Student: The target is small ubiquitin-related modifier: MDSEEEKKEDKGEHINLKVKDQDNAEVHFKVKMGTKFKKIFDAFLQRKSLQPGSVRFLFDGERVREDQTPQELDMEDGDSLDVMMEQVGGK

The starting binder is a nanobody: QVQLVESGGGLVQAGGSLRLSCAASGSLNNIVAMGWYRQAPGKERELVAAITSGGSTNYADSVKGRFTISRDNAKNTVYLQMNSLKPEDTAVYYCNFKDAVGDGNSDGYILYWGKGTPVTVSS

The two are predicted to dock like this:
């Protein structure tokens, strides 16, 4: 009878989320579960003076898309994203 | 990159005063709140005082009437005036800035923390 899909984050609950680079430097966010990652990624890139597309963001080793939310990834308070430099070259 | 540097801590006798300062370096974007937290040995970090960009203040009950938070809008600096200090105020004091993500703070914020400035109040 119980729904396995139930998430109760309609109240705008915030979580603490860390974004870690390859040197283990962290940027600490406190965001709503429904916040699109585009806003989080844009804020990170701006403060780090990184070009769009220069990095990818990973949760549990999987690339996170800009149109996803912490709620969609079932993230919990204190969870982390890893930032990896893209192999770019513009080439 | 934003870095917060606290200063003004030290050793003081009970009943004395200290003024803490926290200056932000780097490019700040949309700071909506600043605050002071403290952590005594073996305890969790607790809020001491906060001030919003609009000037509204909030204090822990244990410091009301003794501590005053203020800021200098032009210098990205927050202050904590601590009067009538008690040994119970002994802790490491941390400043915190909240940088809004998106439009205002409806989506959340980035938290910046200072490295802390120790305050010891001797009896």
């Amino acid at each position: 009878m119980d729904s396995e899909e139930e998430k109760k984050e309609d109240k705008g609950e915030h979580i603490n989320l860390k974004v870690k680079d390859q040197d283990n430097a962290e940027v600490h966010f406190k965001v709503k579960m429904g916040t699109k990652f585009k806003k989080i990624f844009d804020a990170f890139l701006q403060r780090k003076s990184l070009q769009p597309g220069s990095v990818r963001f990973l949760f549990d080793g999987e690339r996170v898309r800009e149109d996803q939310t912490p709620q969609e990834l079932d993230m919990e308070d204190g969870d982390s994203l890893d930032v990896m430099m893209e192999q770019v070259g513009g080439k | 990159q934003v870095q917060l540097v606290e200063s003004g801590g030290g050793l003081v006798q009970a009943g004395g005063s200290l003024r803490l300062s926290c200056a932000a370096s780097g490019s700040l974007n949309n700071i909506v709140a600043m605050g002071w937290y403290r952590q005594a040995p073996g305890k969790e970090r607790e809020l001491v005082a906060a001030i919003t960009s609009g000037g509204s203040t909030n204090y822990a009950d244990s410091v009301k009437g003794r501590f005053t938070i203020s800021r200098d809008n032009a210098k990205n600096t927050v202050y904590l005036q601590m009067n009538s200090l008690k040994p119970e105020d002994t802790a490491v004091y941390y400043c915190n800035f909240k940088d809004a993500v998106g439009d205002g703070n409806s989506d959340g914020y980035i938290l910046y923390w200072g490295k802390g400035t120790p305050v010891t109040v001797s009896s």

How does it sit?

Tutor: Structures and binding effects here are computed from modelled interfaces, not measured. Numbering runs sequentially along each chain, not by an antibody scheme. The binder's CDR3 loop lies along a target strand, Tyr109 and Leu111 pairing backbones with target Lys30 and His28. Binder Val101 and Ile110 rest against target Phe29, while Asp99 and Asp107 form salt bridges with Arg47 and Lys39 on the target's helix.

Student: The first candidate puts asparagine in place of Tyr109, leucine in place of Ile110 and tryptophan in place of Leu111. Besides that backbone pairing, this stretch touches target Val27, Phe29, Lys30 and Arg47. What happens?

Tutor: Predicted affinity is much lower, and the binder cannot be placed reliably. Changing the whole stretch may disturb the pairing.

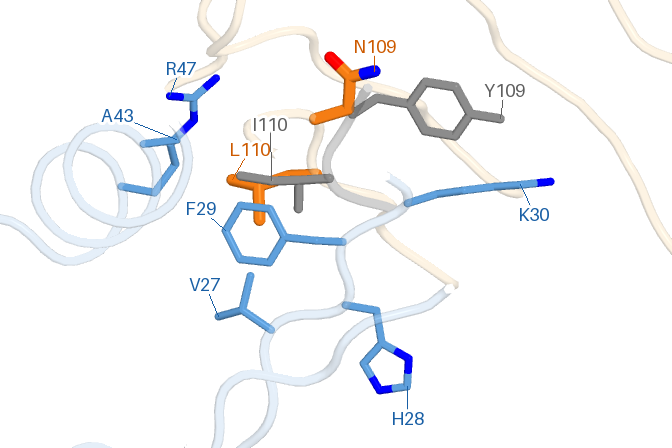
Leucine at 110 and asparagine at 109, overlaid on the earlier pose near target Phe29 and Lys30, with old side chains gray, new ones orange and target residues blue. Dashes in these pictures mark polar contacts in a single prediction; a bond that most other predictions lack is treated as absent in the text.

Student: What about arginine in place of CDR1's Asn30, which has no steady target contact?

Tutor: Predicted affinity falls sharply, leaving the pose uncertain. The contacts don't explain why.

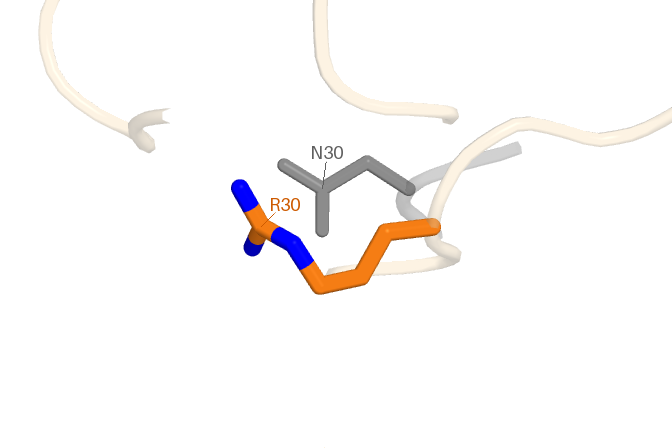
Arginine at binder position 30, overlaid on the earlier pose, with no target residue nearby.

Student: And alanine in place of Ser106, which hydrogen-bonds to target Lys32 through backbone?

Tutor: Predicted affinity is higher, making this the running best. Ala106 only grazes target Lys32 and Thr35, so that bond seems dispensable, though the gain has no obvious source.

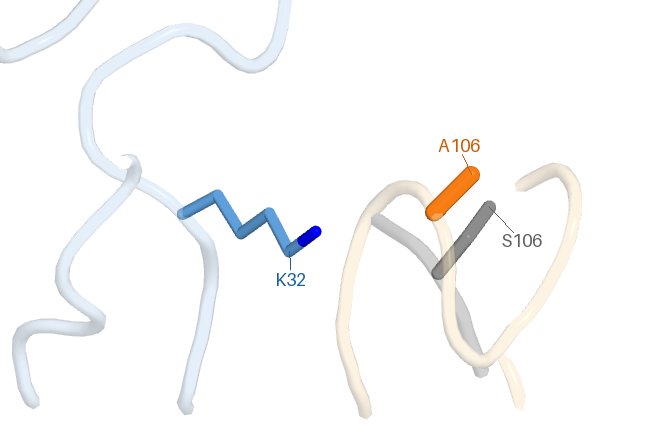
Alanine at 106 beside target Lys32.

Student: Next, serine in place of Asp99, alanine in place of Gly102, serine in place of Ala106 and threonine in place of Tyr109. Asp99 bridges to target Arg47 and Tyr109 pairs with Lys30; the others make glancing contacts.

Tutor: This candidate's predicted affinity is far lower, with no dependable pose. Losing the salt bridge or the aromatic ring could contribute.

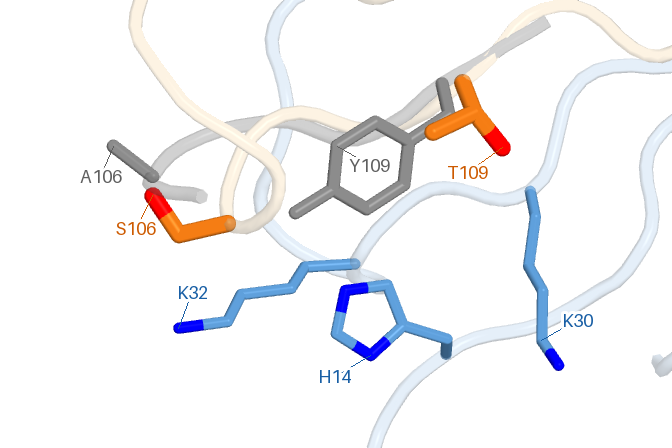
Threonine at 109 and serine at 106 near target His14, Lys30 and Lys32.

Student: Suppose tryptophan goes in place of Asp99, glutamate in place of Asp103, alanine in place of Asn105 and tyrosine in place of Asp107? Asp99 and Asp107 bridge to target Arg47 and Lys39; the others brush Lys39 and Lys32.

Tutor: Much lower predicted affinity, and no clear placement. Removing acids from a positively charged surface is a plausible cause.

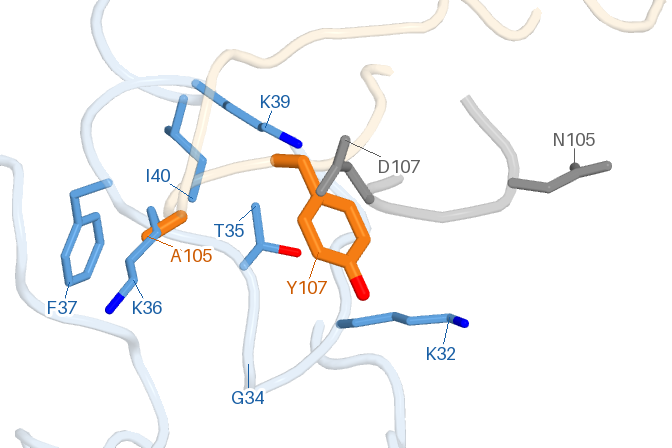
Tyrosine at 107 and alanine at 105, overlaid on the earlier pose near target Lys32 and Lys39.

Student: How about isoleucine in place of Ala106, leucine in place of Tyr109 and valine in place of Ile110? They currently graze target Lys32, pair with Lys30 and lean on Phe29, respectively.

Tutor: Predicted affinity drops steeply and the pose is unresolved. All remain hydrophobic or become more so, suggesting that shape matters too.

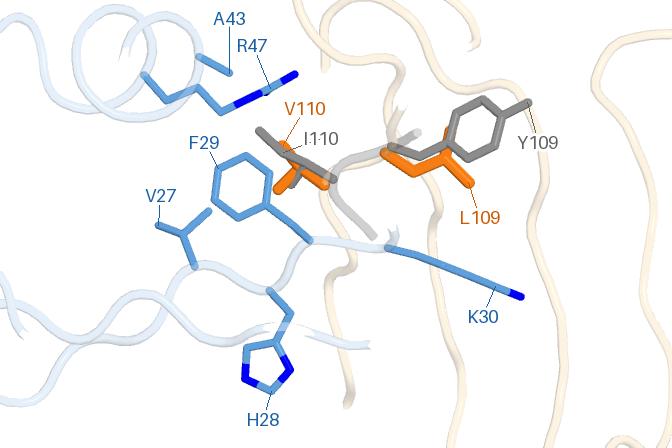
Valine at 110 and leucine at 109 near target Phe29 and Lys30.

Student: Now glutamine in place of Asn29, glutamate in place of Val101 and glycine in place of Leu111. Asn29 touches target Arg47, Val101 meets Phe29, Lys39 and Ala43, and Leu111 pairs with His28.

Tutor: The prediction is far lower affinity, without a trustworthy pose. A charge beside target Phe29 may be costly, and glycine may loosen the strand.

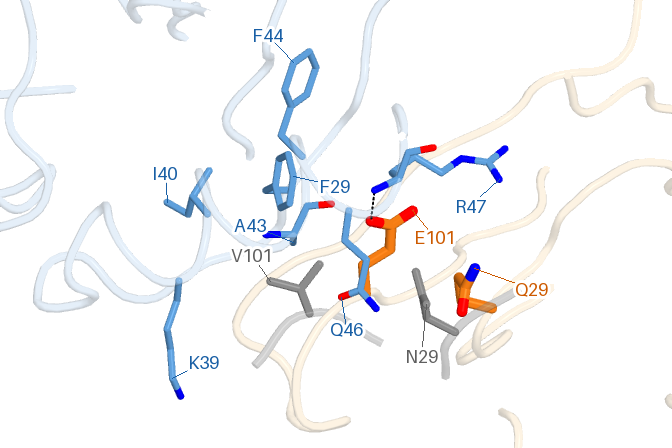
Glutamate at 101 and glutamine at binder position 29 near target Phe29, Ala43 and Arg47.

Student: What of serine in place of Asp99, glutamate in place of Asp103 and asparagine in place of Tyr109, whose partners are target Arg47, Lys39 (lightly) and Lys30?

Tutor: Predicted affinity is much lower, the placement doubtful. Again the salt bridge and ring go together, so their effects can't be separated.

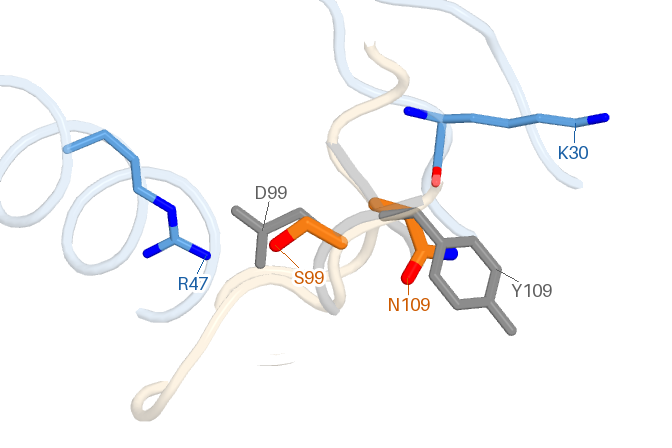
Asparagine at 109 and serine at 99, overlaid on the earlier pose near target Lys30 and Arg47.

Student: And glutamate in place of Lys98, which has no lasting target contact?

Tutor: It lowers predicted affinity greatly. Glu98 forms a salt bridge with target Lys30, but the binder shifts: Ile110 gains target Ala43 and loses Val27, and Asn29 leaves Arg47. The rearrangement may cost more than the bridge supplies.

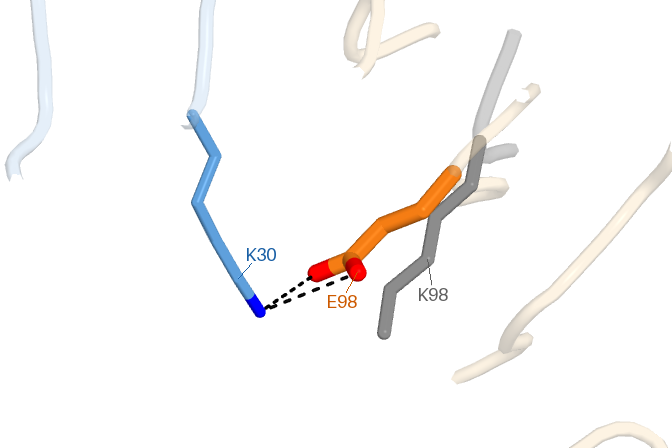
Glutamate at 98 with target Lys30.

Student: What about glycine in place of Ile110, which sits against target Val27, Phe29 and Arg47?

Tutor: Predicted affinity is far lower, and no convincing pose emerges. This design probably depends on that side chain as a hydrophobic anchor.

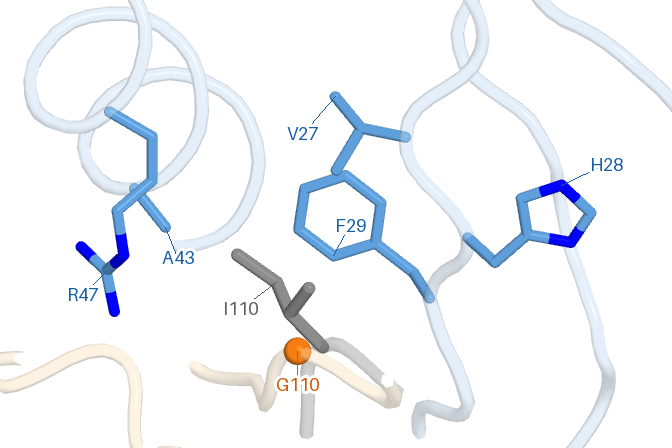
Glycine at 110, overlaid on the earlier pose near target Val27, Phe29 and Arg47.

Student: Glutamine in place of Tyr109, the backbone partner of target Lys30?

Tutor: A large fall in predicted affinity, with an uncertain pose. Glutamine could make the same backbone bond, so the ring may help hold the strand in position.

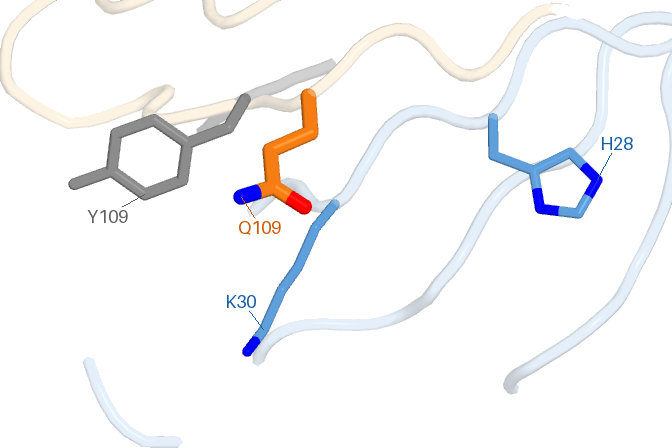
Glutamine at 109 near target His28 and Lys30.

Student: And serine in place of that same Tyr109?

Tutor: Predicted affinity is again much lower and the placement unreliable. A hydroxyl without the ring apparently isn't enough.

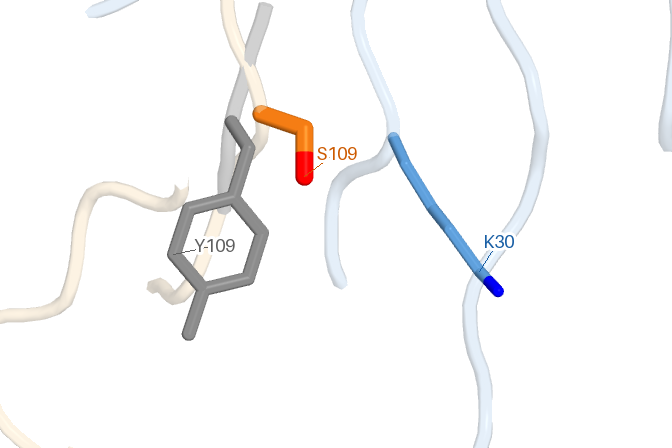
Serine at 109 near target Lys30.

Student: Take glutamate in place of Lys98, leucine in place of Ala100 and leucine in place of Gly108. Lys98 has no steady partner, Ala100's backbone bonds to target Arg47, and Gly108 skims Lys30 and Val31.

Tutor: Predicted affinity rises, and all three replacements enter the running best. Leu108 nestles among target Phe29, Val31, Lys39 and Ile40, Glu98 bridges to Lys30, and Ala106 and Tyr109 reach His14. Leu100 has no steady contact, and Asp99 loses target Arg47. Filling the hydrophobic groove between strand and helix probably helps, though Leu108 is never tested alone.

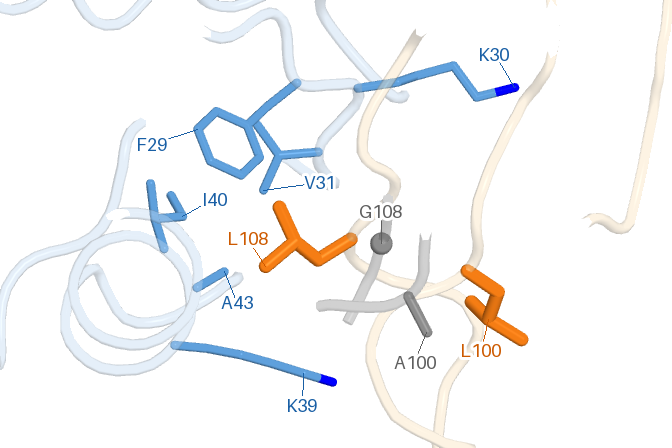
Leucines at 108 and 100 near target Phe29, Val31 and Ile40.

Student: Next, aspartate in place of Val101, Leu108 and Tyr112, with tyrosine in place of Ala106. Val101 touches target Ala43, Leu108 fills the groove, Tyr112 bonds to Arg47 and Ala106 to His14.

Tutor: Far lower predicted affinity, and the pose becomes unclear. Burying a charge in the groove is one likely penalty.

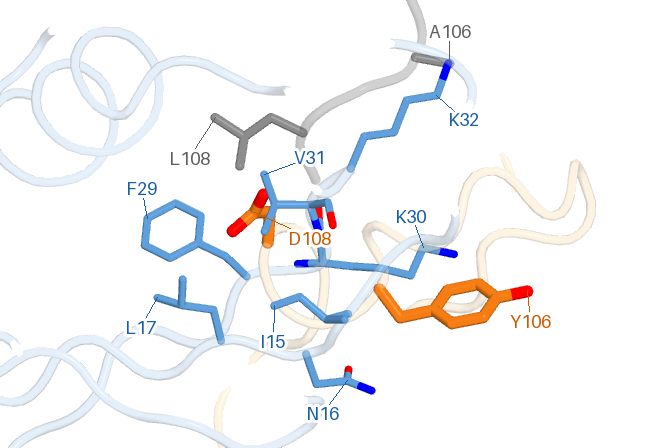
Aspartate at 108 and tyrosine at 106, overlaid on the earlier pose near target Phe29, Val31 and Lys32.

Student: What about threonine in place of Val32, and glycine in place of Ala106 and Ile110? Binder Val32 has no steady contact, Ala106 bonds to target His14, and Ile110 touches Phe29.

Tutor: Predicted affinity is essentially unchanged, so the running best stays. Gly106 keeps its bond, Gly110 only brushes the target, and Leu111 gains a backbone bond to target Arg47. Glycine at 110 was costly before; perhaps Leu108 now supplies the anchor.

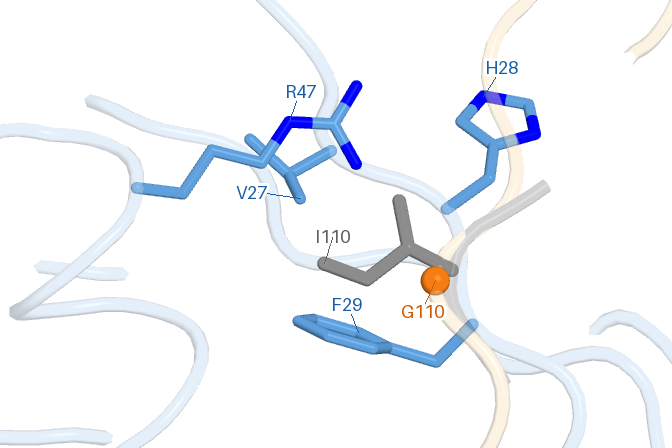
Glycine at 110 near target Val27, Phe29 and Arg47.

Student: Consider phenylalanine in place of Leu28, arginine in place of Asn30, aspartate in place of Gly104 and glycine in place of Ala106. Of these binder residues, only Ala106 has a steady partner, target His14.

Tutor: Predicted affinity is higher, and this becomes the running best. Gly106 retains the bond, the others still lack steady contacts, and Ile110 regains target Val27. The effect may be indirect, through loop shape. Arginine at 30 was costly alone earlier, so context seems to matter.

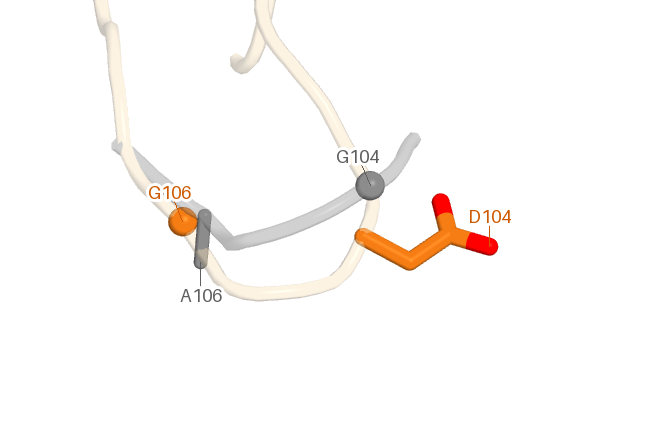
Glycine at 106 and aspartate at 104, with no target residue close enough to draw.

Student: And glutamate in place of Leu108, arginine in place of Leu111 and aspartate in place of Tyr112? These occupy the groove, lie against target His28 and Lys30, and touch Arg47, respectively.

Tutor: Predicted affinity comes out much lower. Glu108 and Asp112 bridge to target Lys39 and Arg47, but position 108 loses Phe29 and Ile40, Arg111 keeps only its backbone pairing, and the binder shifts. The new salt bridges seem a poor trade for hydrophobic contact.

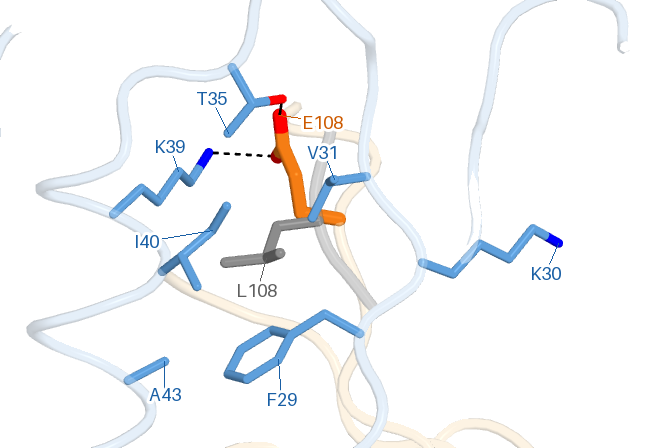
Glutamate at 108 near target Phe29, Thr35 and Lys39.

Student: How about serine in place of Asp107, aspartate in place of Tyr109 and methionine in place of Leu111? Asp107 engages target Lys32, Thr35 and Lys39, Tyr109 covers His14 and Lys30, and Leu111 meets His28 and Lys30.

Tutor: The predicted affinity is far lower. Met111 preserves leucine's contacts, but Ser107 keeps only its bond to target Thr35, and Asp109 only its backbone pairing. The losses at 107 and 109 are the likelier causes.

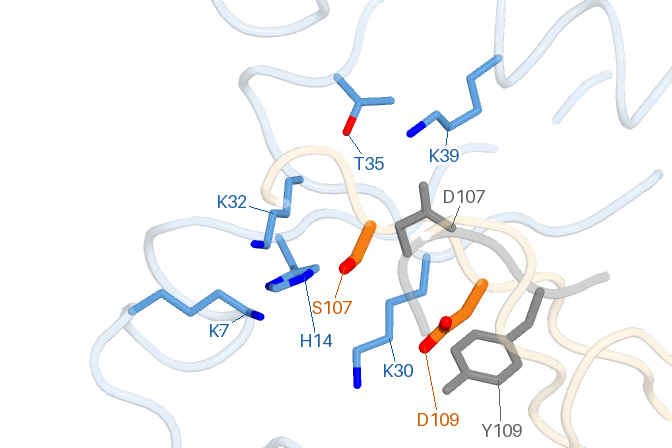
Serine at 107 and aspartate at 109 near target His14, Lys30 and Lys39.

Student: What about serine in place of Asp103, glutamine in place of Asp107, arginine in place of Leu108 and leucine in place of Tyr112? Both aspartates bridge to target Lys39, Leu108 fills the groove, and Tyr112 touches Arg47.

Tutor: Predicted affinity is much lower, with no credible pose. Removing acids while adding a positive charge beside target Lys39 is probably unfavorable.

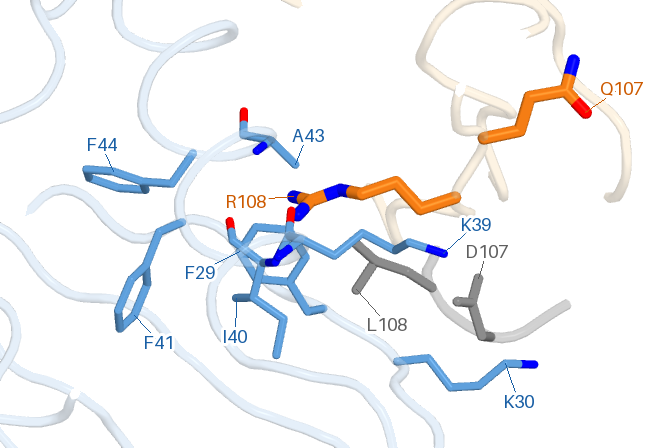
Glutamine at 107 and arginine at 108, overlaid on the earlier pose near target Phe29, Lys39 and Ile40.

Student: Which design is best overall?

Tutor: The one carrying Phe28, Arg30, Glu98, Leu100, Asp104, Gly106 and Leu108. Its predicted affinity is far higher than the starting design's, and its interface is modelled with confidence.

Its sequence is: QVQLVESGGGLVQAGGSLRLSCAASGSFNRIVAMGWYRQAPGKERELVAAITSGGSTNYADSVKGRFTISRDNAKNTVYLQMNSLKPEDTAVYYCNFEDLVGDDNGDLYILYWGKGTPVTVSS

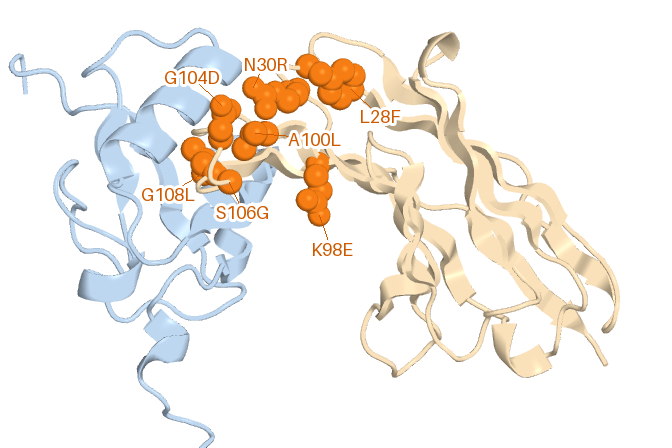
The final complex, target pale blue and binder pale orange, with side chains that differ from the start as orange spheres.

Student: So what does this target want?

Tutor: The predictions favor a CDR3 strand whose positions 107, 109 and 111 pair backbones with target Lys32, Lys30 and His28. They favor leucine at 108 in the groove lined by target Phe29, Val31 and Ile40, tyrosine at 109, and a small residue at 106. Hydrophobic side chains suit 110 and 111, though 110 appears less critical once the groove is filled. Acids suit the edges: Asp103 and Asp107 by target Lys39, and Glu98 by Lys30, the last only alongside other replacements. The predictions disfavor charges in the groove, polar substitutes for Tyr109, and salt bridges gained at the expense of hydrophobic contact.